Interviewer: What is the target, and where is its site?

Designer: It is a bacterial plasmid stabilization protein. The site combines helix residues, both greasy and charged, with a mostly hydrophobic patch on the strands.

Interviewer: The target sequence is: MNRSFRPEPEASVELEHAALWYEHERPGLGAEFLDAIDATLDRIAQWPDAAPRVGGLPSDVPARRAPVSGFPYHIAYLVMPAAIRILAFAHDNREPGYWFSRVKG

The starting nanobody, our first reference, is: QVQLVESGGGLVQAGGSLRLSCAASGIDLSGYVTAWYRQDPGKQRALVARILVRRLPYYDDSVKGRFTISRDNAKNTVHLQMNSLKPEDTAVYYCNAKPWGSTEGYWGQGTQVTVSS

A model of the two together, with the target as the first chain:
């Protein structure tokens, strides 16, 4: 059974800002970024346990990160029984763990 | 010329389902934020559902769990699957497409949804 994705509000803001930034850099690049995001989400939905675990969280918070092919981003997520929470659309150069407080909720 | 044409509205009994479609010409919807809005009598249009990325739709709380927005890029269409309809869902529904980061976009002509008790 496929789980629905449930993005955190902060993650939704990150996604929109990144897409706008890429589109401003070159027309059409925002669309390419979003296509890569969709492909990554497809892989997460199909194989939710394949991506590496995120270090620095309690052992009972099994968040994972999946790289976004072609862009310096990864998707941080947490698998729940009926949903997959999207915790962050994180640029690879951001401080690791800046989104850790989002795991509550 | 850009056109958005809605279809699939009509009269349905409470608890029933409808599938709205919006066919676009003159633009490629994959480059747009696509959304469905509704207009109740005497009120402003209100956001019902929006899609930026196929896997991460946004829904107004009143329709969450009952409505599903999707986009078919090959057919250049956006859909709203409306399940468990209530009389409160009665409204004119409009398709909207905006370029990313823009406050301006294109609107369809609207399609009437009427849910009888």

How do they meet?

Designer: Numbering sequentially along each chain, binder CDR2 residues 52 to 56 cover a patch including target L15, L34, D38, L41 and D42. Binder W100, in CDR3, lies against target E23, G30, A31 and L34. Every structure and binding effect here is a computed prediction, not a measurement.

Interviewer: Round one pairs R54→N with L56→M. Does the binder hold on more or less avidly?

Designer: Far less, by prediction, with no reliable pose. Binder R54 forms a salt bridge with target D42, while binder L56 rests on target F5, P7, L41 and F89. Asparagine removes the charge and methionine is more flexible than leucine; either could be responsible.

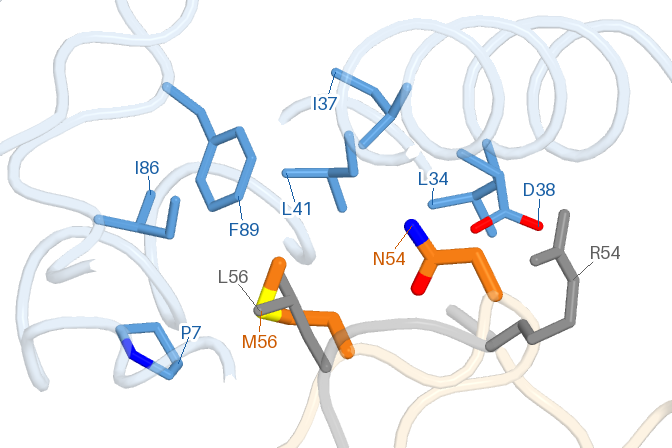
L56→M and R54→N near target P7, D38, L41 and F89, with old side chains gray, new ones orange and target residues blue. In every panel, a dashed line is a polar contact in that particular model; the text follows the consensus of the predictions, so the two can differ.

Interviewer: Are L56→K and G101→T together a gain or a loss?

Designer: A large predicted loss, and the pose becomes uncertain. Lysine would bring charge into binder L56's hydrophobic patch. Threonine restricts CDR3 at binder G101, which only grazes target L20. Their effects can't be separated.

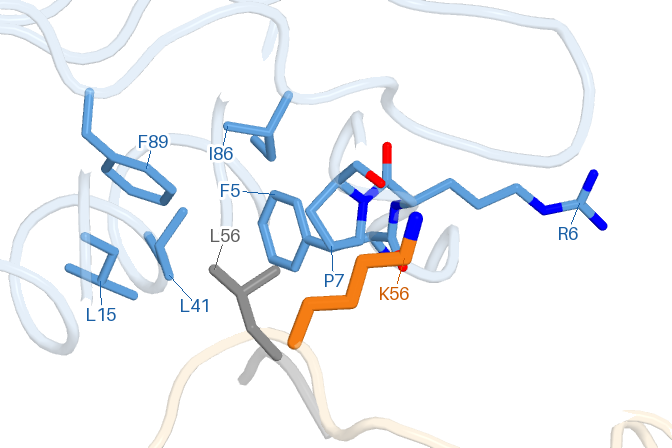
L56→K, laid onto the earlier pose, near target F5, P7, L41 and F89.

Interviewer: Is binding impaired by R55→V?

Designer: Yes, severely in the model, which finds no convincing pose. Binder R55 lies against target F5 and L41, hydrogen bonds to D38 through the backbone and forms a salt bridge with D42. Valine probably lacks both the reach and the polar tip for that job.

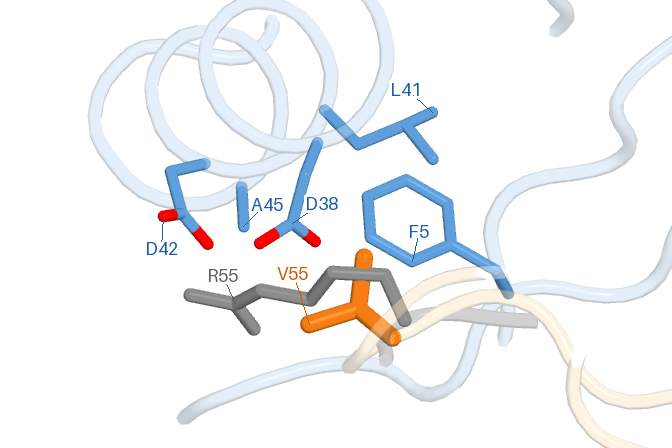
R55→V near target F5, D38, L41 and D42.

Interviewer: And after R55→H, is binding tighter or looser?

Designer: Tighter, by prediction, so this becomes the reference. Histidine keeps the packing and backbone bond, adds packing against target D38, and replaces the D42 salt bridge with a hydrogen bond, though binder V53 loses target L15. A ring that both packs and hydrogen bonds seems to suit this boundary between greasy and acidic surface.

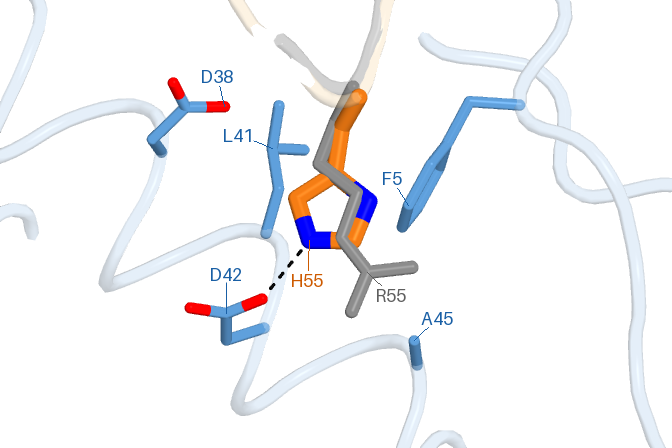
R55→H near target F5, D38, L41 and D42.

Interviewer: Do you count L56→I as a gain or a loss?

Designer: A heavy computed loss, with no dependable pose. Isoleucine is as greasy as leucine but branches closer to the backbone. That suggests the patch around target P7 and L41 is selective about shape.

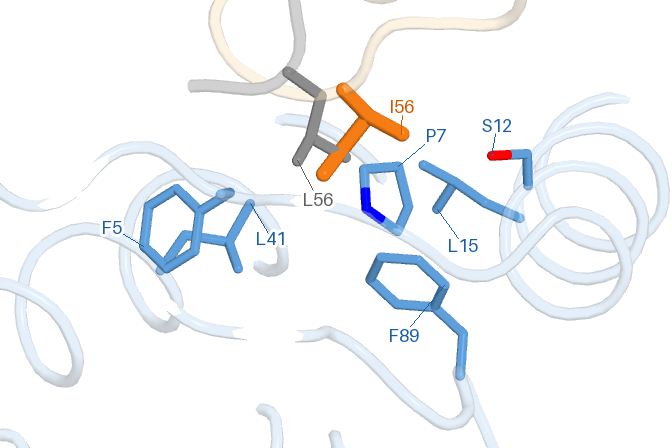
L56→I near target F5, P7, L41 and F89.

Interviewer: Does L52→R impair binding?

Designer: Yes, greatly, and the model cannot place the binder with confidence. Binder L52 sits on target L15 and L34, and a long, charged arginine is probably a poor partner for two leucines.

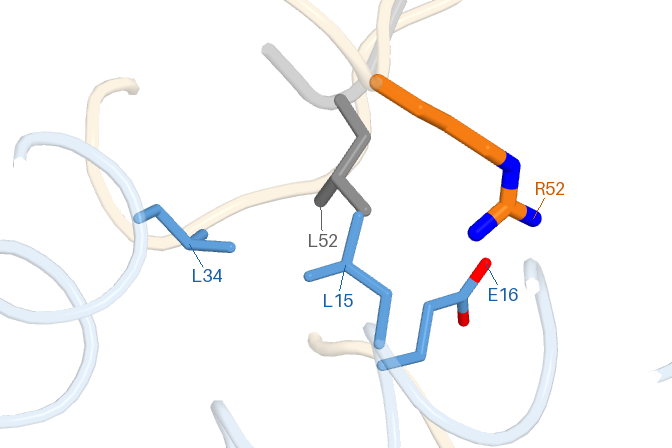
L52→R, laid onto the earlier pose, near target L15, E16 and L34.

Interviewer: With S30→L and W100→N, is the binder more or less avid?

Designer: Less avid, the prediction says. In CDR1, leucine turns a glancing contact with target A31 into packing, and binder L52 and V53 pick up target E16 and L15, respectively. But tryptophan spans target A19, L20, E23, G30, A31 and L34, whereas asparagine reaches only E16 and L20. I suspect the lost ring, though neither mutation is tested alone.

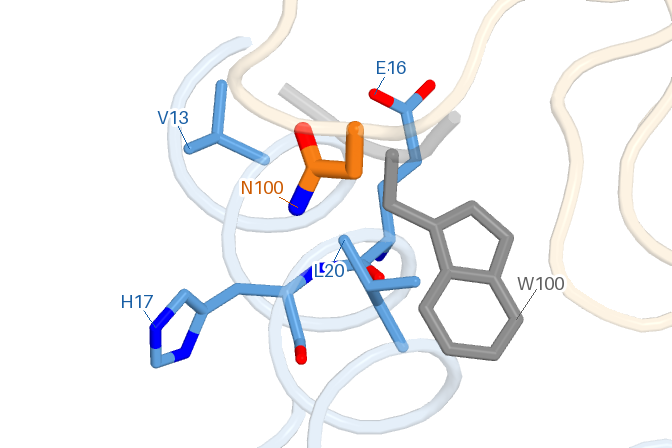
W100→N, with the old binder laid onto the new pose, near target E16, H17 and L20.

Interviewer: Is V33→F a gain or a loss?

Designer: A large predicted loss. Binder V33, in CDR1, just brushes target E16, and phenylalanine packs against it. That added contact doesn't explain the drop; perhaps the ring disturbs the neighboring loops.

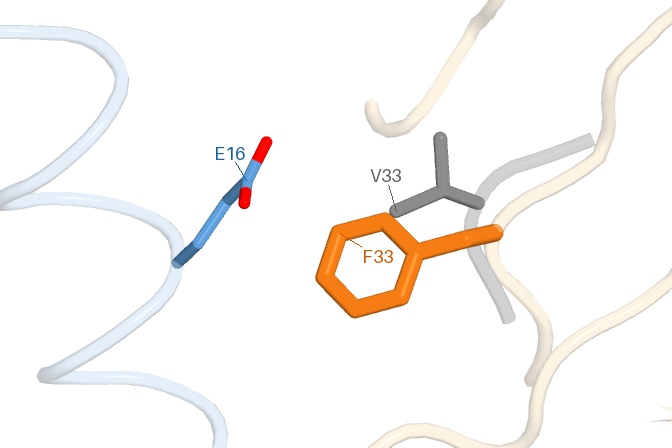
V33→F near target E16.

Interviewer: Is binding impaired by R54→N with H55→M?

Designer: Yes, sharply in the model, leaving no trustworthy pose. The pair removes both binder side chains that bond to target D42, through a salt bridge and a hydrogen bond. That acid may need a partner, but I can't apportion the effect.

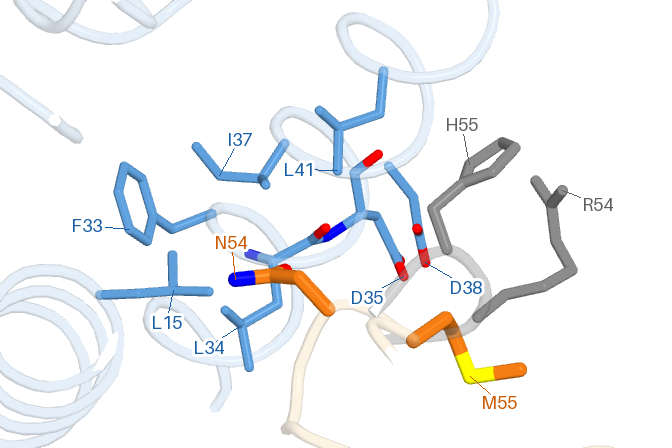
H55→M and R54→N, laid onto the earlier pose, near target L34, D38 and L41.

Interviewer: After L52→S, does the binder grip more or less firmly?

Designer: Much less, by prediction, and no clear pose emerges. Serine is small and polar, so it would probably leave target L15 and L34 uncovered. Like arginine, it is a poor substitute for a compact hydrophobic side chain.

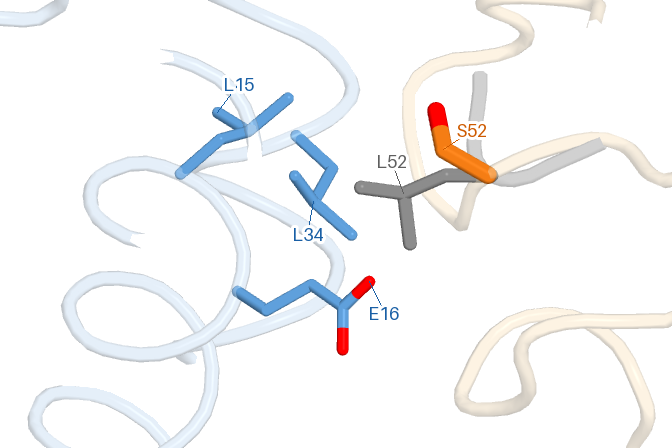
L52→S, laid onto the earlier pose, near target L15, E16 and L34.

Interviewer: How do you read S30→R, gain or loss?

Designer: A predicted gain, and it joins H55 in the reference. Serine and arginine both merely skim target A31, so the contacts don't explain it. Added positive charge might suit an acidic site, but no new salt bridge appears.

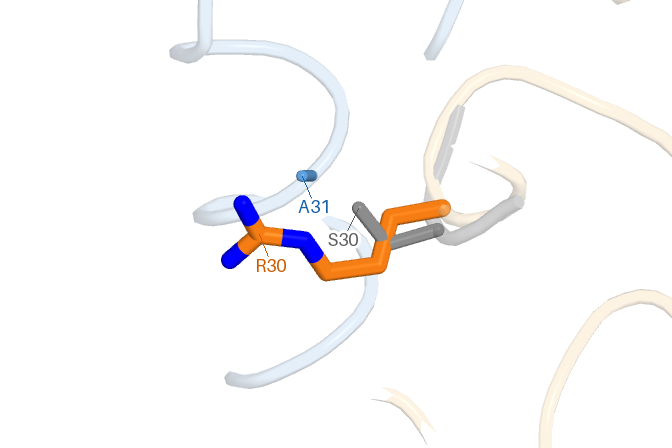
S30→R near target A31.

Interviewer: Do R54→V and L56→I impair binding?

Designer: Yes, the computed drop is steep and the pose unresolved. Valine cannot keep binder R54's salt bridge to target D42. But L56→I causes a large drop alone, so this says little about position 54.

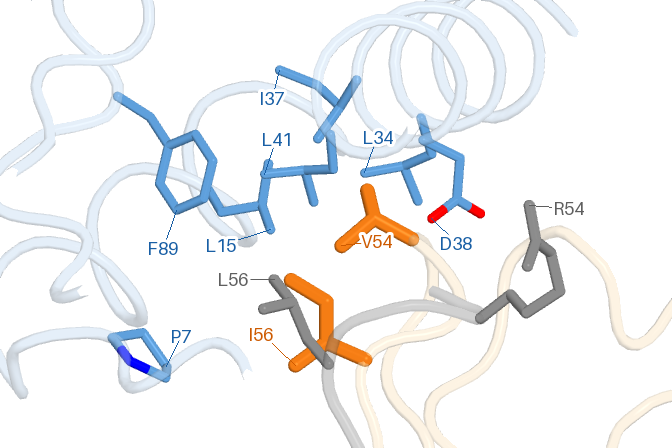
L56→I and R54→V, laid onto the earlier pose, near target P7, D38, L41 and F89.

Interviewer: With L52→I and E104→I, is binding stronger or weaker?

Designer: Stronger, by prediction, and both enter the reference. Binder I52 covers target L15 and L34 just as leucine does, while binder L56 loses target F89. Position 104, in CDR3, has no lasting target contact before or after. A subtler fit or the removal of a negative charge could help, but the contacts credit neither mutation.

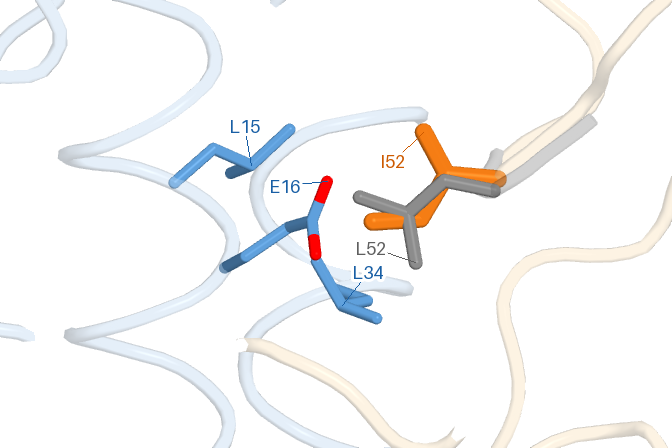
L52→I near target L15, E16 and L34.

Interviewer: Does L56→F come out as a gain or a loss?

Designer: A major predicted loss. Phenylalanine keeps target P7 and L41 and adds L15 and F89, and CDR2 gains a few other contacts. However, binder V33 loses target E16, binder I52 loses target L15, and binder W100 loses target L20. The larger ring seems to shift the binder at its neighbors' expense.

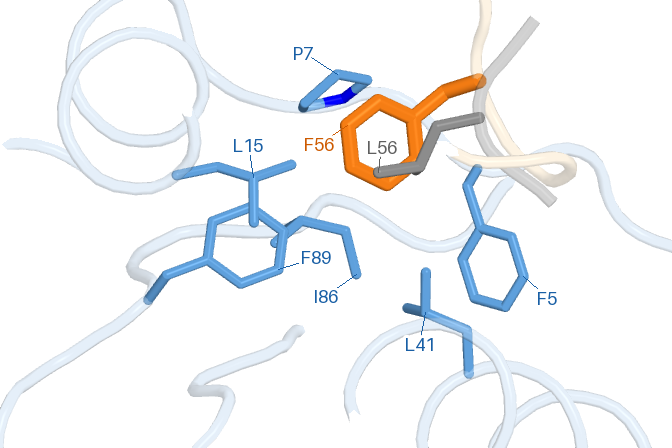
L56→F near target P7, L15, L41 and F89.

Interviewer: Is binding impaired by V33→I?

Designer: Yes, strongly, in the model. Binder V33 packs against target E16 in this reference, and isoleucine doesn't hold that contact. Binder I52 trades target L15 for E16, and binder W100 loses target L20 and G30. Taken with phenylalanine, this suggests little room beyond valine.

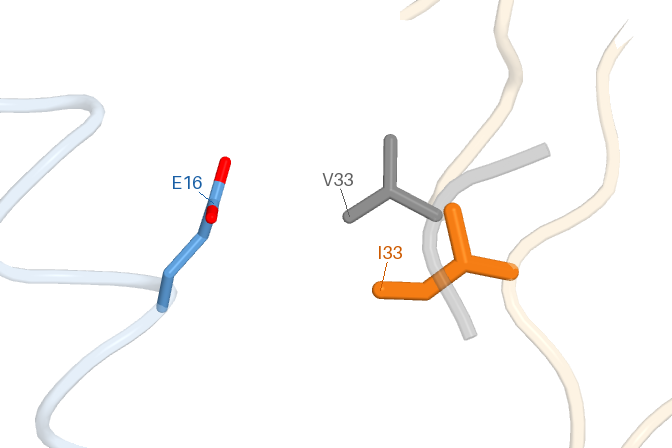
V33→I near target E16.

Interviewer: After G31→Y and W100→L, is the binder more or less avid?

Designer: Far less, by prediction. Tyrosine gives CDR1 a new contact with target A31, and binder L56 regains target F89. But leucine gives up tryptophan's contacts with target E16, L20 and A31. Binder V33 and G101 also lose target E16, and binder I52 loses target L15. The smaller side chain plausibly loosens this side, although the tyrosine could contribute.

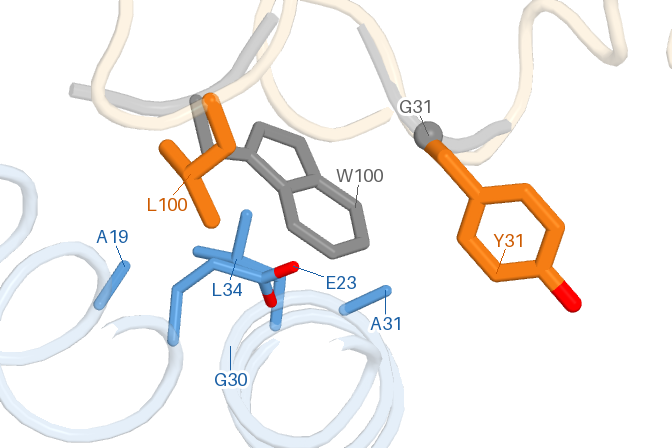
W100→L and G31→Y, with the old binder laid onto the new pose, near target A19, E23, G30, A31 and L34.

Interviewer: Which design is best overall?

Designer: The one carrying S30→R, L52→I, R55→H and E104→I. It is predicted to bind far better than the start, with a confidently modelled interface.

Its sequence is: QVQLVESGGGLVQAGGSLRLSCAASGIDLRGYVTAWYRQDPGKQRALVARIIVRHLPYYDDSVKGRFTISRDNAKNTVHLQMNSLKPEDTAVYYCNAKPWGSTIGYWGQGTQVTVSS

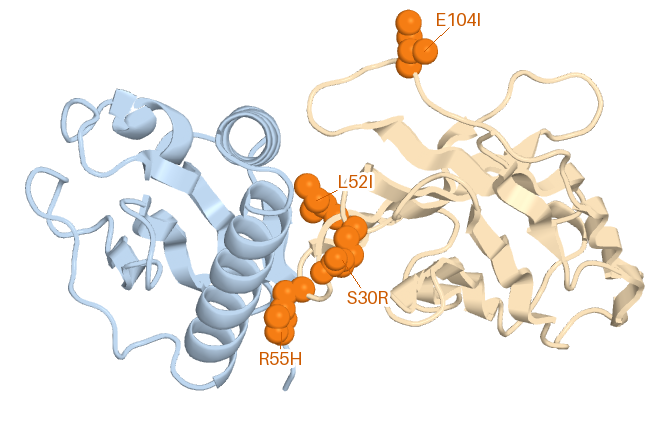
The whole final complex, with the target pale blue, the binder pale orange and side chains that differ from the start as orange spheres.

Interviewer: What does this target want from a binder?

Designer: The predictions favor a CDR2 that matches both greasy and acidic surface. That means isoleucine or leucine at binder 52 over target L15 and L34, valine at 53 against L34 and D38, and leucine at 56 on P7 and L41. Between them, binder R54 forms salt bridges with target D38 and D42, while binder H55 packs against target F5 and L41 and hydrogen bonds to D42.

They also favor keeping binder W100 spread across the helices, with binder V33 against target E16 and binder G101 bonding to it through the backbone. Positions 54, 100 and 101 change only in paired mutations, so their requirements are less certain. Binder R30 helps for unclear reasons.

The modelled results argue against polar residues at 52, valine at 55, anything bulkier than valine at 33, and even conservative swaps at 56. An added contact seems worth little here if the rest of the interface has to shift to make it.